# Designing a nanobody against the ribonuclease P protein component

The target was the ribonuclease P protein component from Bacteroidota.

Target sequence: MQLSQRFRKNERLCSRYLIEKLFKEGSSFLVFPIRVTYFQIEGREIARLKSPLQVMFSVSKKRFKKSVQRNRIKRLMRECWRINKSPLTEKINKHEKHIIISLVFIGESIPDFALLNTKIISIIKRLNHLIIGNNTHLPNEK

Starting nanobody, numbered sequentially along the chain: QVQLVESGGGLVQAGGSLRLSCAASGSPVSLQDLGWYRQAPGKQRELVAAIYFDGDLNYADSVKGRFTLSRDNAKNTVYLQMNSLKPEDTAVYYCNVLGYSEYWGQGTQVTVSS

Co-folded model of the target and the binder:
Amino acid sequence: MQLSQRFRKNERLCSRYLIEKLFKEGSSFLVFPIRVTYFQIEGREIARLKSPLQVMFSVSKKRFKKSVQRNRIKRLMRECWRINKSPLTEKINKHEKHIIISLVFIGESIPDFALLNTKIISIIKRLNHLIIGNNTHLPNEK
Amino acid sequence: QVQLVESGGGLVQAGGSLRLSCAASGSPVSLQDLGWYRQAPGKQRELVAAIYFDGDLNYADSVKGRFTLSRDNAKNTVYLQMNSLKPEDTAVYYCNVLGYSEYWGQGTQVTVSS
């Protein structure tokens, strides 16, 4: 395993305070079947972070009643995140940003790795655009 | 959670034009893959046009050359410009996140008369 691809404990979003802040004040978008919620931490709140980027993974209990199913999906998401996160981590460090993120799986069935990996790559690209600039225009620009 | 509201439907004669709007709140349209779908009476809902996060566009063969998607990030809105309308374009049109079928808005009715 390459050292840069580790997903360490300090990268996990575990603080109840920060989780509540994320869902109260954060912005969200959907790359189906994953709902992404994110929030950029600024000012004195930065001291609450153990890492510039913290991520939590969860699965809707509404759709998956058994914890073994939910844990399997969380492991898949975490693995896809681990192998693809480096470009985002590098941008966050370069621009001195501090971001907390939630990835919630809302699909109806356990996804295969390839599909989930494609979706996680897309999520990372979108988050990178947020770090680089707020007004990156896409096709059909005025 | 993103909310999408369709508008701009109406009654138009064949050969006419309409512009549908999909206004988003709770999330920037620039972060979404969005599609326009339509459902005619007695038929299944079908994808008509899609605009992807990276700007790629895709159109159903039945509307290619007649319909044009655009996105206005400042207004947080996606538009479907429908030209050269035909009676077979009559349907309720819906805007939604691609691949997400759990929730649908009320849609906007487009009726094209001969």

Every structure and binding outcome here was predicted by modeling, and none was measured.

## Binder Leu31 and the charged contacts

The first design carried Pro28Thr/Leu31Phe, and the prediction was a setback. In the starting nanobody, which remained the incumbent, Leu31 in CDR1 packed against target Phe29 and Tyr38 and made a backbone hydrogen bond to target Arg126, while binder Pro28 had no lasting contact. The variant could not be placed reliably. Either the bulkier ring or the loss of proline's rigidity may have disturbed the loop.

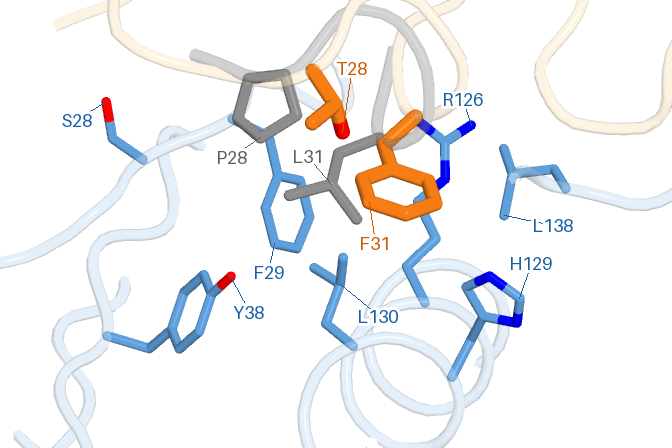
Pro28Thr/Leu31Phe near target Phe29, Tyr38 and Arg126, with old side chains gray, new ones orange and target residues blue. Each close-up shows one of several predicted models, with close polar atoms joined by dashes; the text goes by what most predictions agree on, which may be fewer bonds.

Tyr52Asp/Glu102Asp was predicted to bind better and became the incumbent. In CDR2, Tyr52 had only grazed target Leu138, and Asp52 made no lasting contact. In CDR3, the shorter Asp102 kept the salt bridge to target Arg63, though it lay near the like charge of target Glu108. Binder Asp54 also gained a salt bridge to target Lys125. That new pairing may explain the gain, but neither mutation was tested alone.

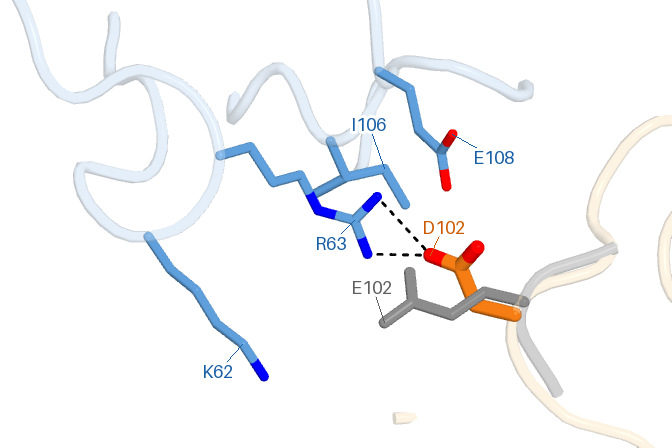
Glu102Asp with target Lys62, Arg63, Ile106 and Glu108.

The model suggested that Leu34Ile/Ser101Arg tightened binding further, and both mutations were carried forward. Neither position 34 in CDR1 nor 101 in CDR3 touched the target consistently, before or after, so the contacts did not explain the result.

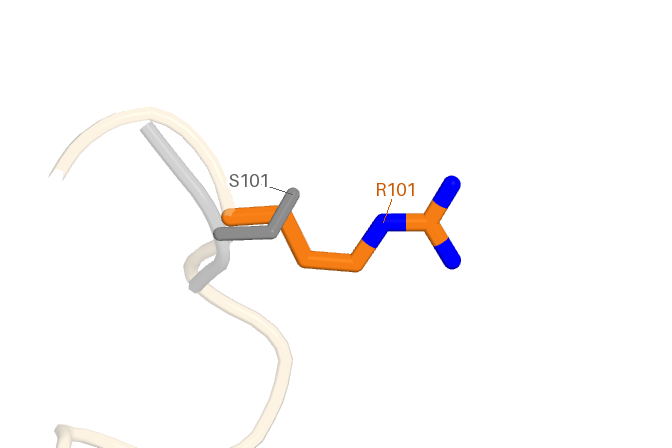
Ser101Arg, with no target residue close enough to be drawn.

## The CDR2 aromatic and the CDR3 loop

Next came Phe53Thr, with which predicted binding worsened sharply. Phe53 in CDR2 had lain against Lys125, Arg126 and His129 on a target helix, and the threonine variant had no dependable pose. An aromatic face suits the long stems of lysine and arginine and the ring of histidine, a surface that threonine was probably too small to cover.

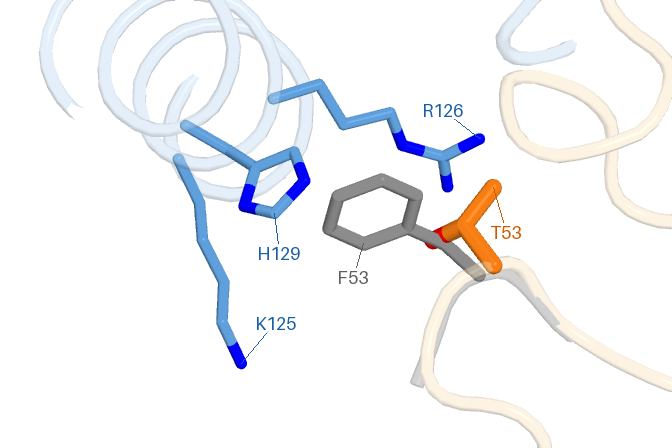
Phe53Thr laid onto the earlier design's pose, with target Lys125, Arg126 and His129.

Ile34Leu/Asp102Gly pushed predicted binding downward and was dropped. Binder position 34 again made no lasting contact, while Gly102 gave up the salt bridge to target Arg63. That bridge may have been worth more than any relief from repulsion by target Glu108, although the reversion at 34 could also have contributed.

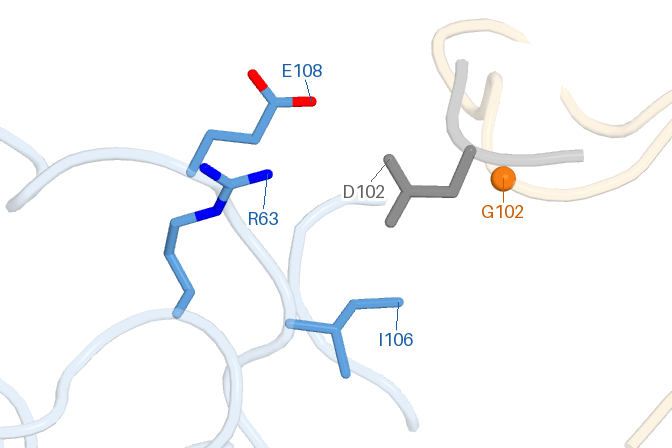
Asp102Gly with target Arg63, Ile106 and Glu108.

The Phe53Met variant was expected to engage the target far less strongly than the incumbent. The packing against target Lys125, Arg126 and His129 gave way to an uncertain pose. Methionine is sizable and hydrophobic but flexible, so this result and the threonine one together suggested that the site favored a flat, rigid ring.

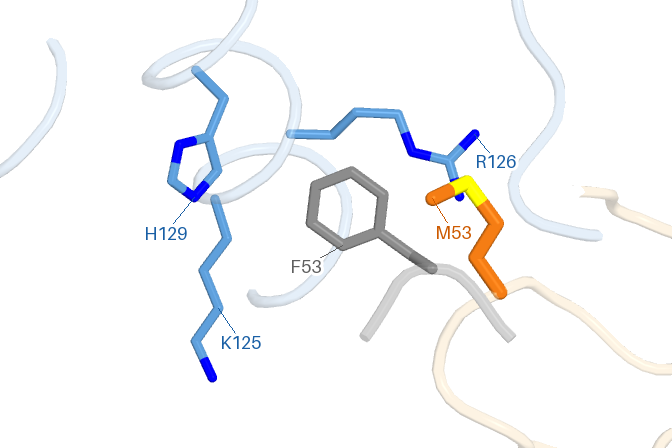
Phe53Met with target Lys125, Arg126 and His129.

For Tyr100Arg, the prediction was a large setback. Tyr100 in CDR3 had rested on target Leu30, Phe32 and Ile106, and the arginine variant found no reliable placement. A charged, flexible side chain was presumably a poor substitute for a ring on this hydrophobic patch.

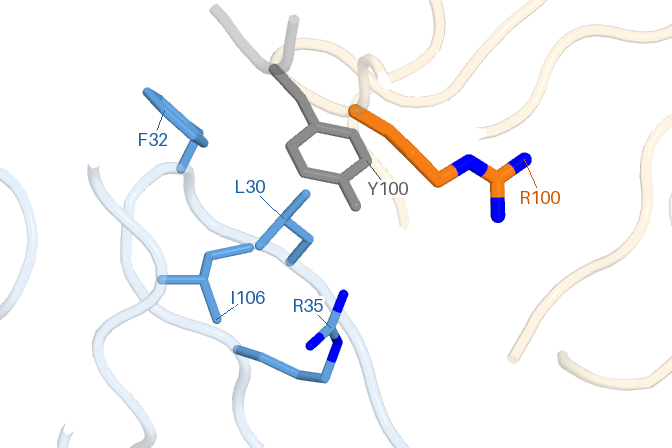
Tyr100Arg with target Leu30, Phe32, Arg35 and Ile106.

## CDR1 along the target's helix and strand

Ser30Met was predicted to make the binder superior to the incumbent, which it replaced. Ser30 in CDR1 had made no lasting contact, whereas Met30 packed against target His129. Framework residue Gln1 also regained a hydrogen bond to target Arg35 that the starting nanobody had made. The longer, nonpolar side chain probably helped by reaching a surface that serine could not.

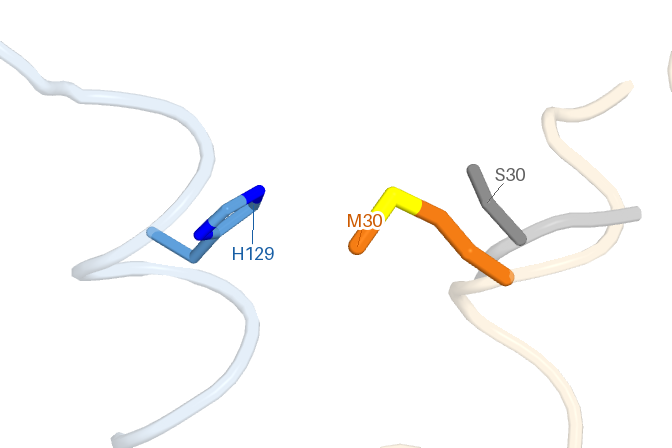
Ser30Met with target His129.

The modeled complex suggested that Ser27Glu/Val97Ile loosened binding greatly, so it was set aside. Binder Glu27 kept the serine's hydrogen bond to the backbone of target Ser28 and added packing against target Ser27 and Ser28. In CDR3, Ile97 packed on target Leu30 as valine had. These contacts did not explain the loss, but the pose shifted, perhaps to accommodate the larger side chains.

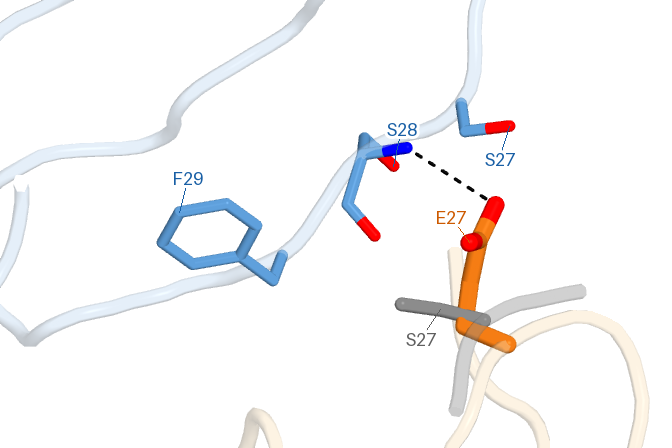
Ser27Glu with target Ser27, Ser28 and Phe29.

With Leu31Ala/Tyr100Asp, predicted binding worsened and the incumbent stood. Binder Leu31 had by then been packing on target Phe29 and Leu130. Alanine kept Leu130 and the backbone hydrogen bond to target Arg126 but lost Phe29. Binder Asp100 merely brushed target Leu30 and Arg35, giving up the tyrosine's hydrophobic patch.

The pose also moved. Binder Gln32 switched its hydrogen bond from the backbone of target Leu30 to that of Ser28, binder Phe53 traded target Lys125 for Leu130, and binder Asp54 lost its salt bridge. Reduced nonpolar packing at both mutated sites was a plausible cause.

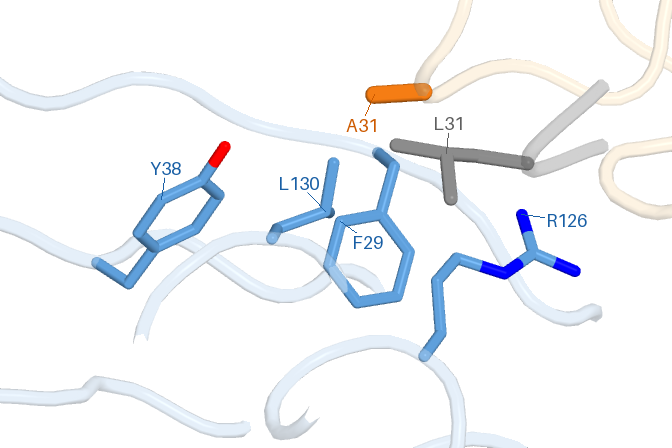
Leu31Ala with target Phe29, Tyr38, Arg126 and Leu130.

## Polar contacts and the patch around target Leu30

Asp54Ser/Gly99Pro drove predicted binding far downward, leaving no trustworthy pose. Asp54 in CDR2 had paired with target Lys125, and Gly99 in CDR3 had lightly touched target Phe32. Serine cannot form a salt bridge, and proline restricts a backbone that glycine leaves free, so either could have been responsible.

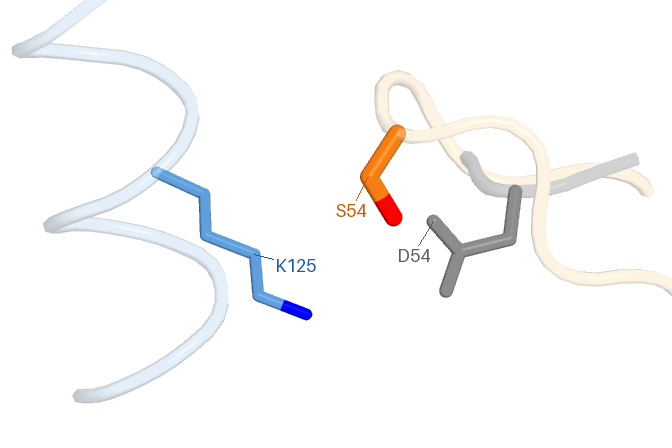
Asp54Ser with target Lys125.

The Tyr100Asn variant was predicted to engage the target less strongly than the incumbent. Asn100 barely reached target Leu30 and no longer packed on Phe32 or Ile106. The pose shifted, and although binder Asp102 was no longer near target Glu108, that did not compensate. Since even a neutral replacement fared worse, the missing ring seemed the common problem at position 100.

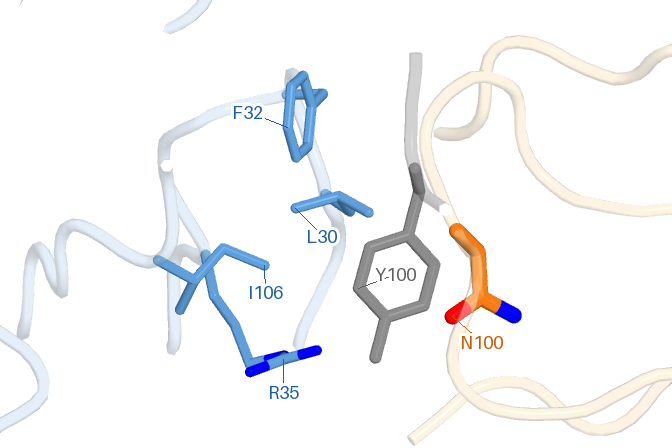
Tyr100Asn with target Leu30, Phe32, Arg35 and Ile106.

The computed verdict on Gln32Trp/Asp54Gln was a major setback. Gln32 in CDR1 had packed on target Phe29 and hydrogen-bonded to the backbone of target Leu30, while binder Asp54 had paired with target Lys125. The variant could not be positioned with confidence. Tryptophan may have crowded the strand, and glutamine removed the charge at 54, but the two effects could not be separated.

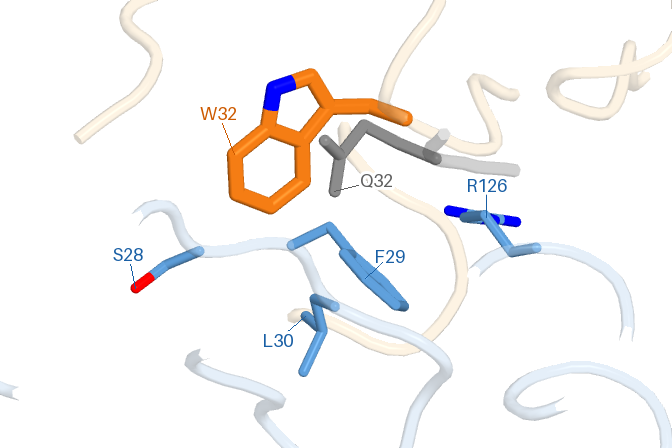
Gln32Trp with target Ser28, Phe29, Leu30 and Arg126.

Gly26Asn/Phe53Thr/Tyr100Asn was predicted to be far inferior to the incumbent and gave no credible pose. Gly26 in CDR1 had only skimmed target Ser28. The other two mutations stripped the rings from the target's helix and hydrophobic patch, and each had already lowered predicted binding alone, so little could be learned about position 26.

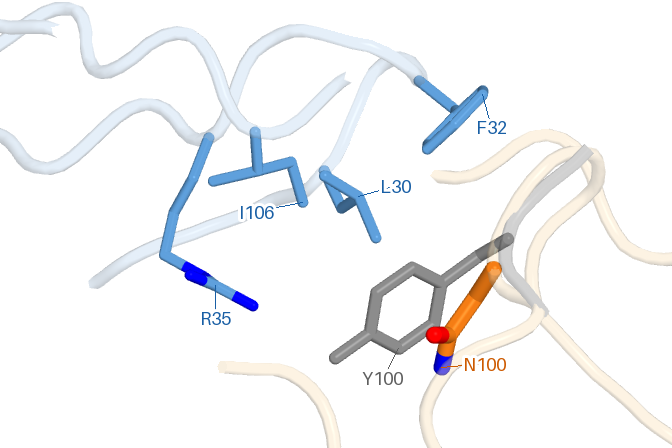
Tyr100Asn laid onto the earlier design's pose, with target Leu30, Phe32, Arg35 and Ile106.

## Around target Arg126

The model indicated that Asp33Glu/Leu98Tyr loosened binding severely, and the pose was uncertain. Asp33 in CDR1 had formed a salt bridge with target Arg126, and Leu98 in CDR3 had just grazed target Phe32. Glutamate keeps the charge but reaches farther, and tyrosine adds bulk, so a poor fit at either site was possible.

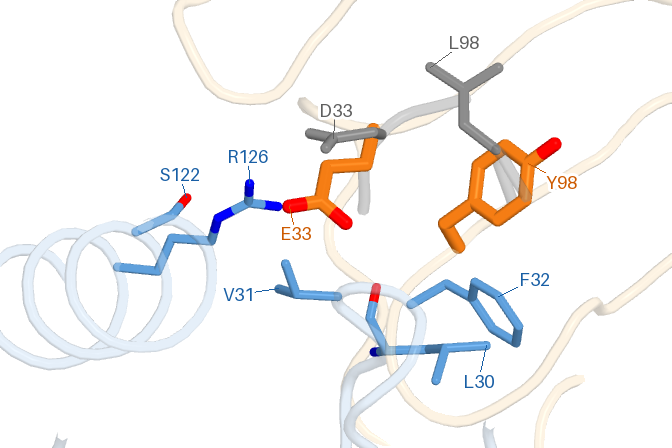
Asp33Glu/Leu98Tyr laid onto the earlier design's pose, with target Leu30, Phe32 and Arg126.

With Leu31Tyr/Asp56Asn/Val97Pro, predicted binding improved, and this design became the incumbent. Binder Tyr31 kept leucine's packing on target Phe29 and Leu130 and its backbone hydrogen bond to Arg126. It added packing on target Arg126 and His129, plus a hydrogen bond to His129. In CDR2, Asn56 brushed target Lys142 where aspartate had made no lasting contact, and binder Pro97 packed on target Leu30 as valine had.

As the pose shifted, binder Gln32 gained packing on target Leu30, binder Tyr100 lost target Phe32, and binder Gln1 lost a backbone hydrogen bond to target Ser28. Tyrosine's hydroxyl might explain why this design fared better than the one with Phe31, but both carried other mutations, so the credit remained unassigned.

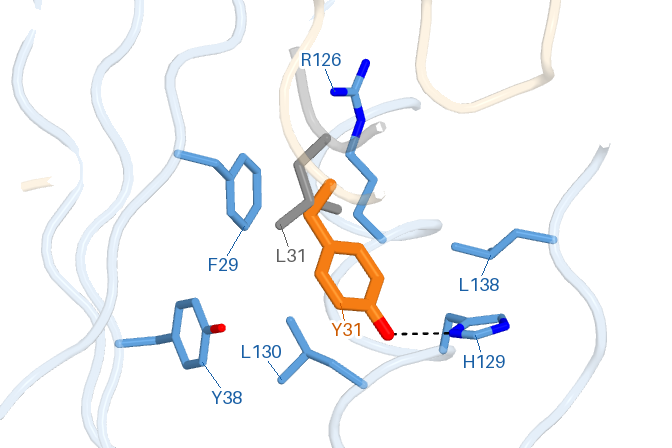
Leu31Tyr with target Phe29, Arg126, His129 and Leu130.

## What the target wants from a binder

That last design was the best overall, predicted to bind far better than the start and with a confidently modeled interface. It carried Ser30Met/Leu31Tyr/Leu34Ile/Tyr52Asp/Asp56Asn/Val97Pro/Ser101Arg/Glu102Asp.

Final sequence: QVQLVESGGGLVQAGGSLRLSCAASGSPVMYQDIGWYRQAPGKQRELVAAIDFDGNLNYADSVKGRFTLSRDNAKNTVYLQMNSLKPEDTAVYYCNPLGYRDYWGQGTQVTVSS

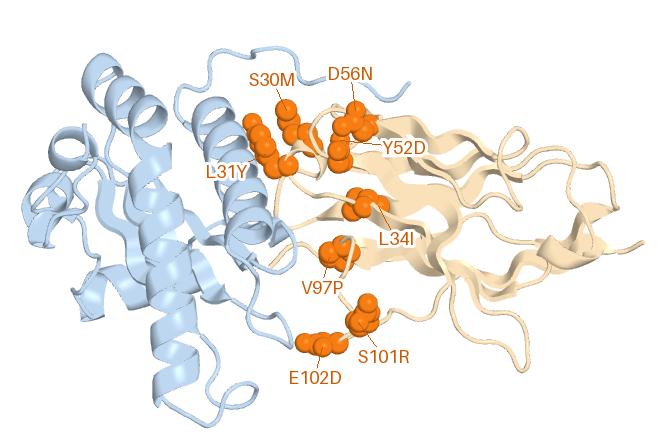
The final complex, with the target pale blue, the binder pale orange and side chains that differ from the start as orange spheres.

The predictions favored aromatic rings on two target surfaces: binder Phe53 on the helix bearing Lys125, Arg126 and His129, and binder Tyr100 on the patch around Leu30 and Ile106. Binder Met30 usefully extended the packing onto target His129. The best design also placed Tyr31 against target Phe29 and the helix, and a compact, nonpolar Pro97 on target Leu30.

Around this core, the predictions favored keeping binder aspartates at 33, 54 and 102, facing target Arg126, Lys125 and Arg63 respectively. Binder Ser27 and Gln32 supplied hydrogen bonds to the backbone of the target's strand. The clearest changes to avoid were nonaromatic replacements at binder positions 53 and 100. Removing the acids at 54 or 102, or enlarging residues 27, 32, 33 or 98, also looked unfavorable, though that evidence came only from combined mutations.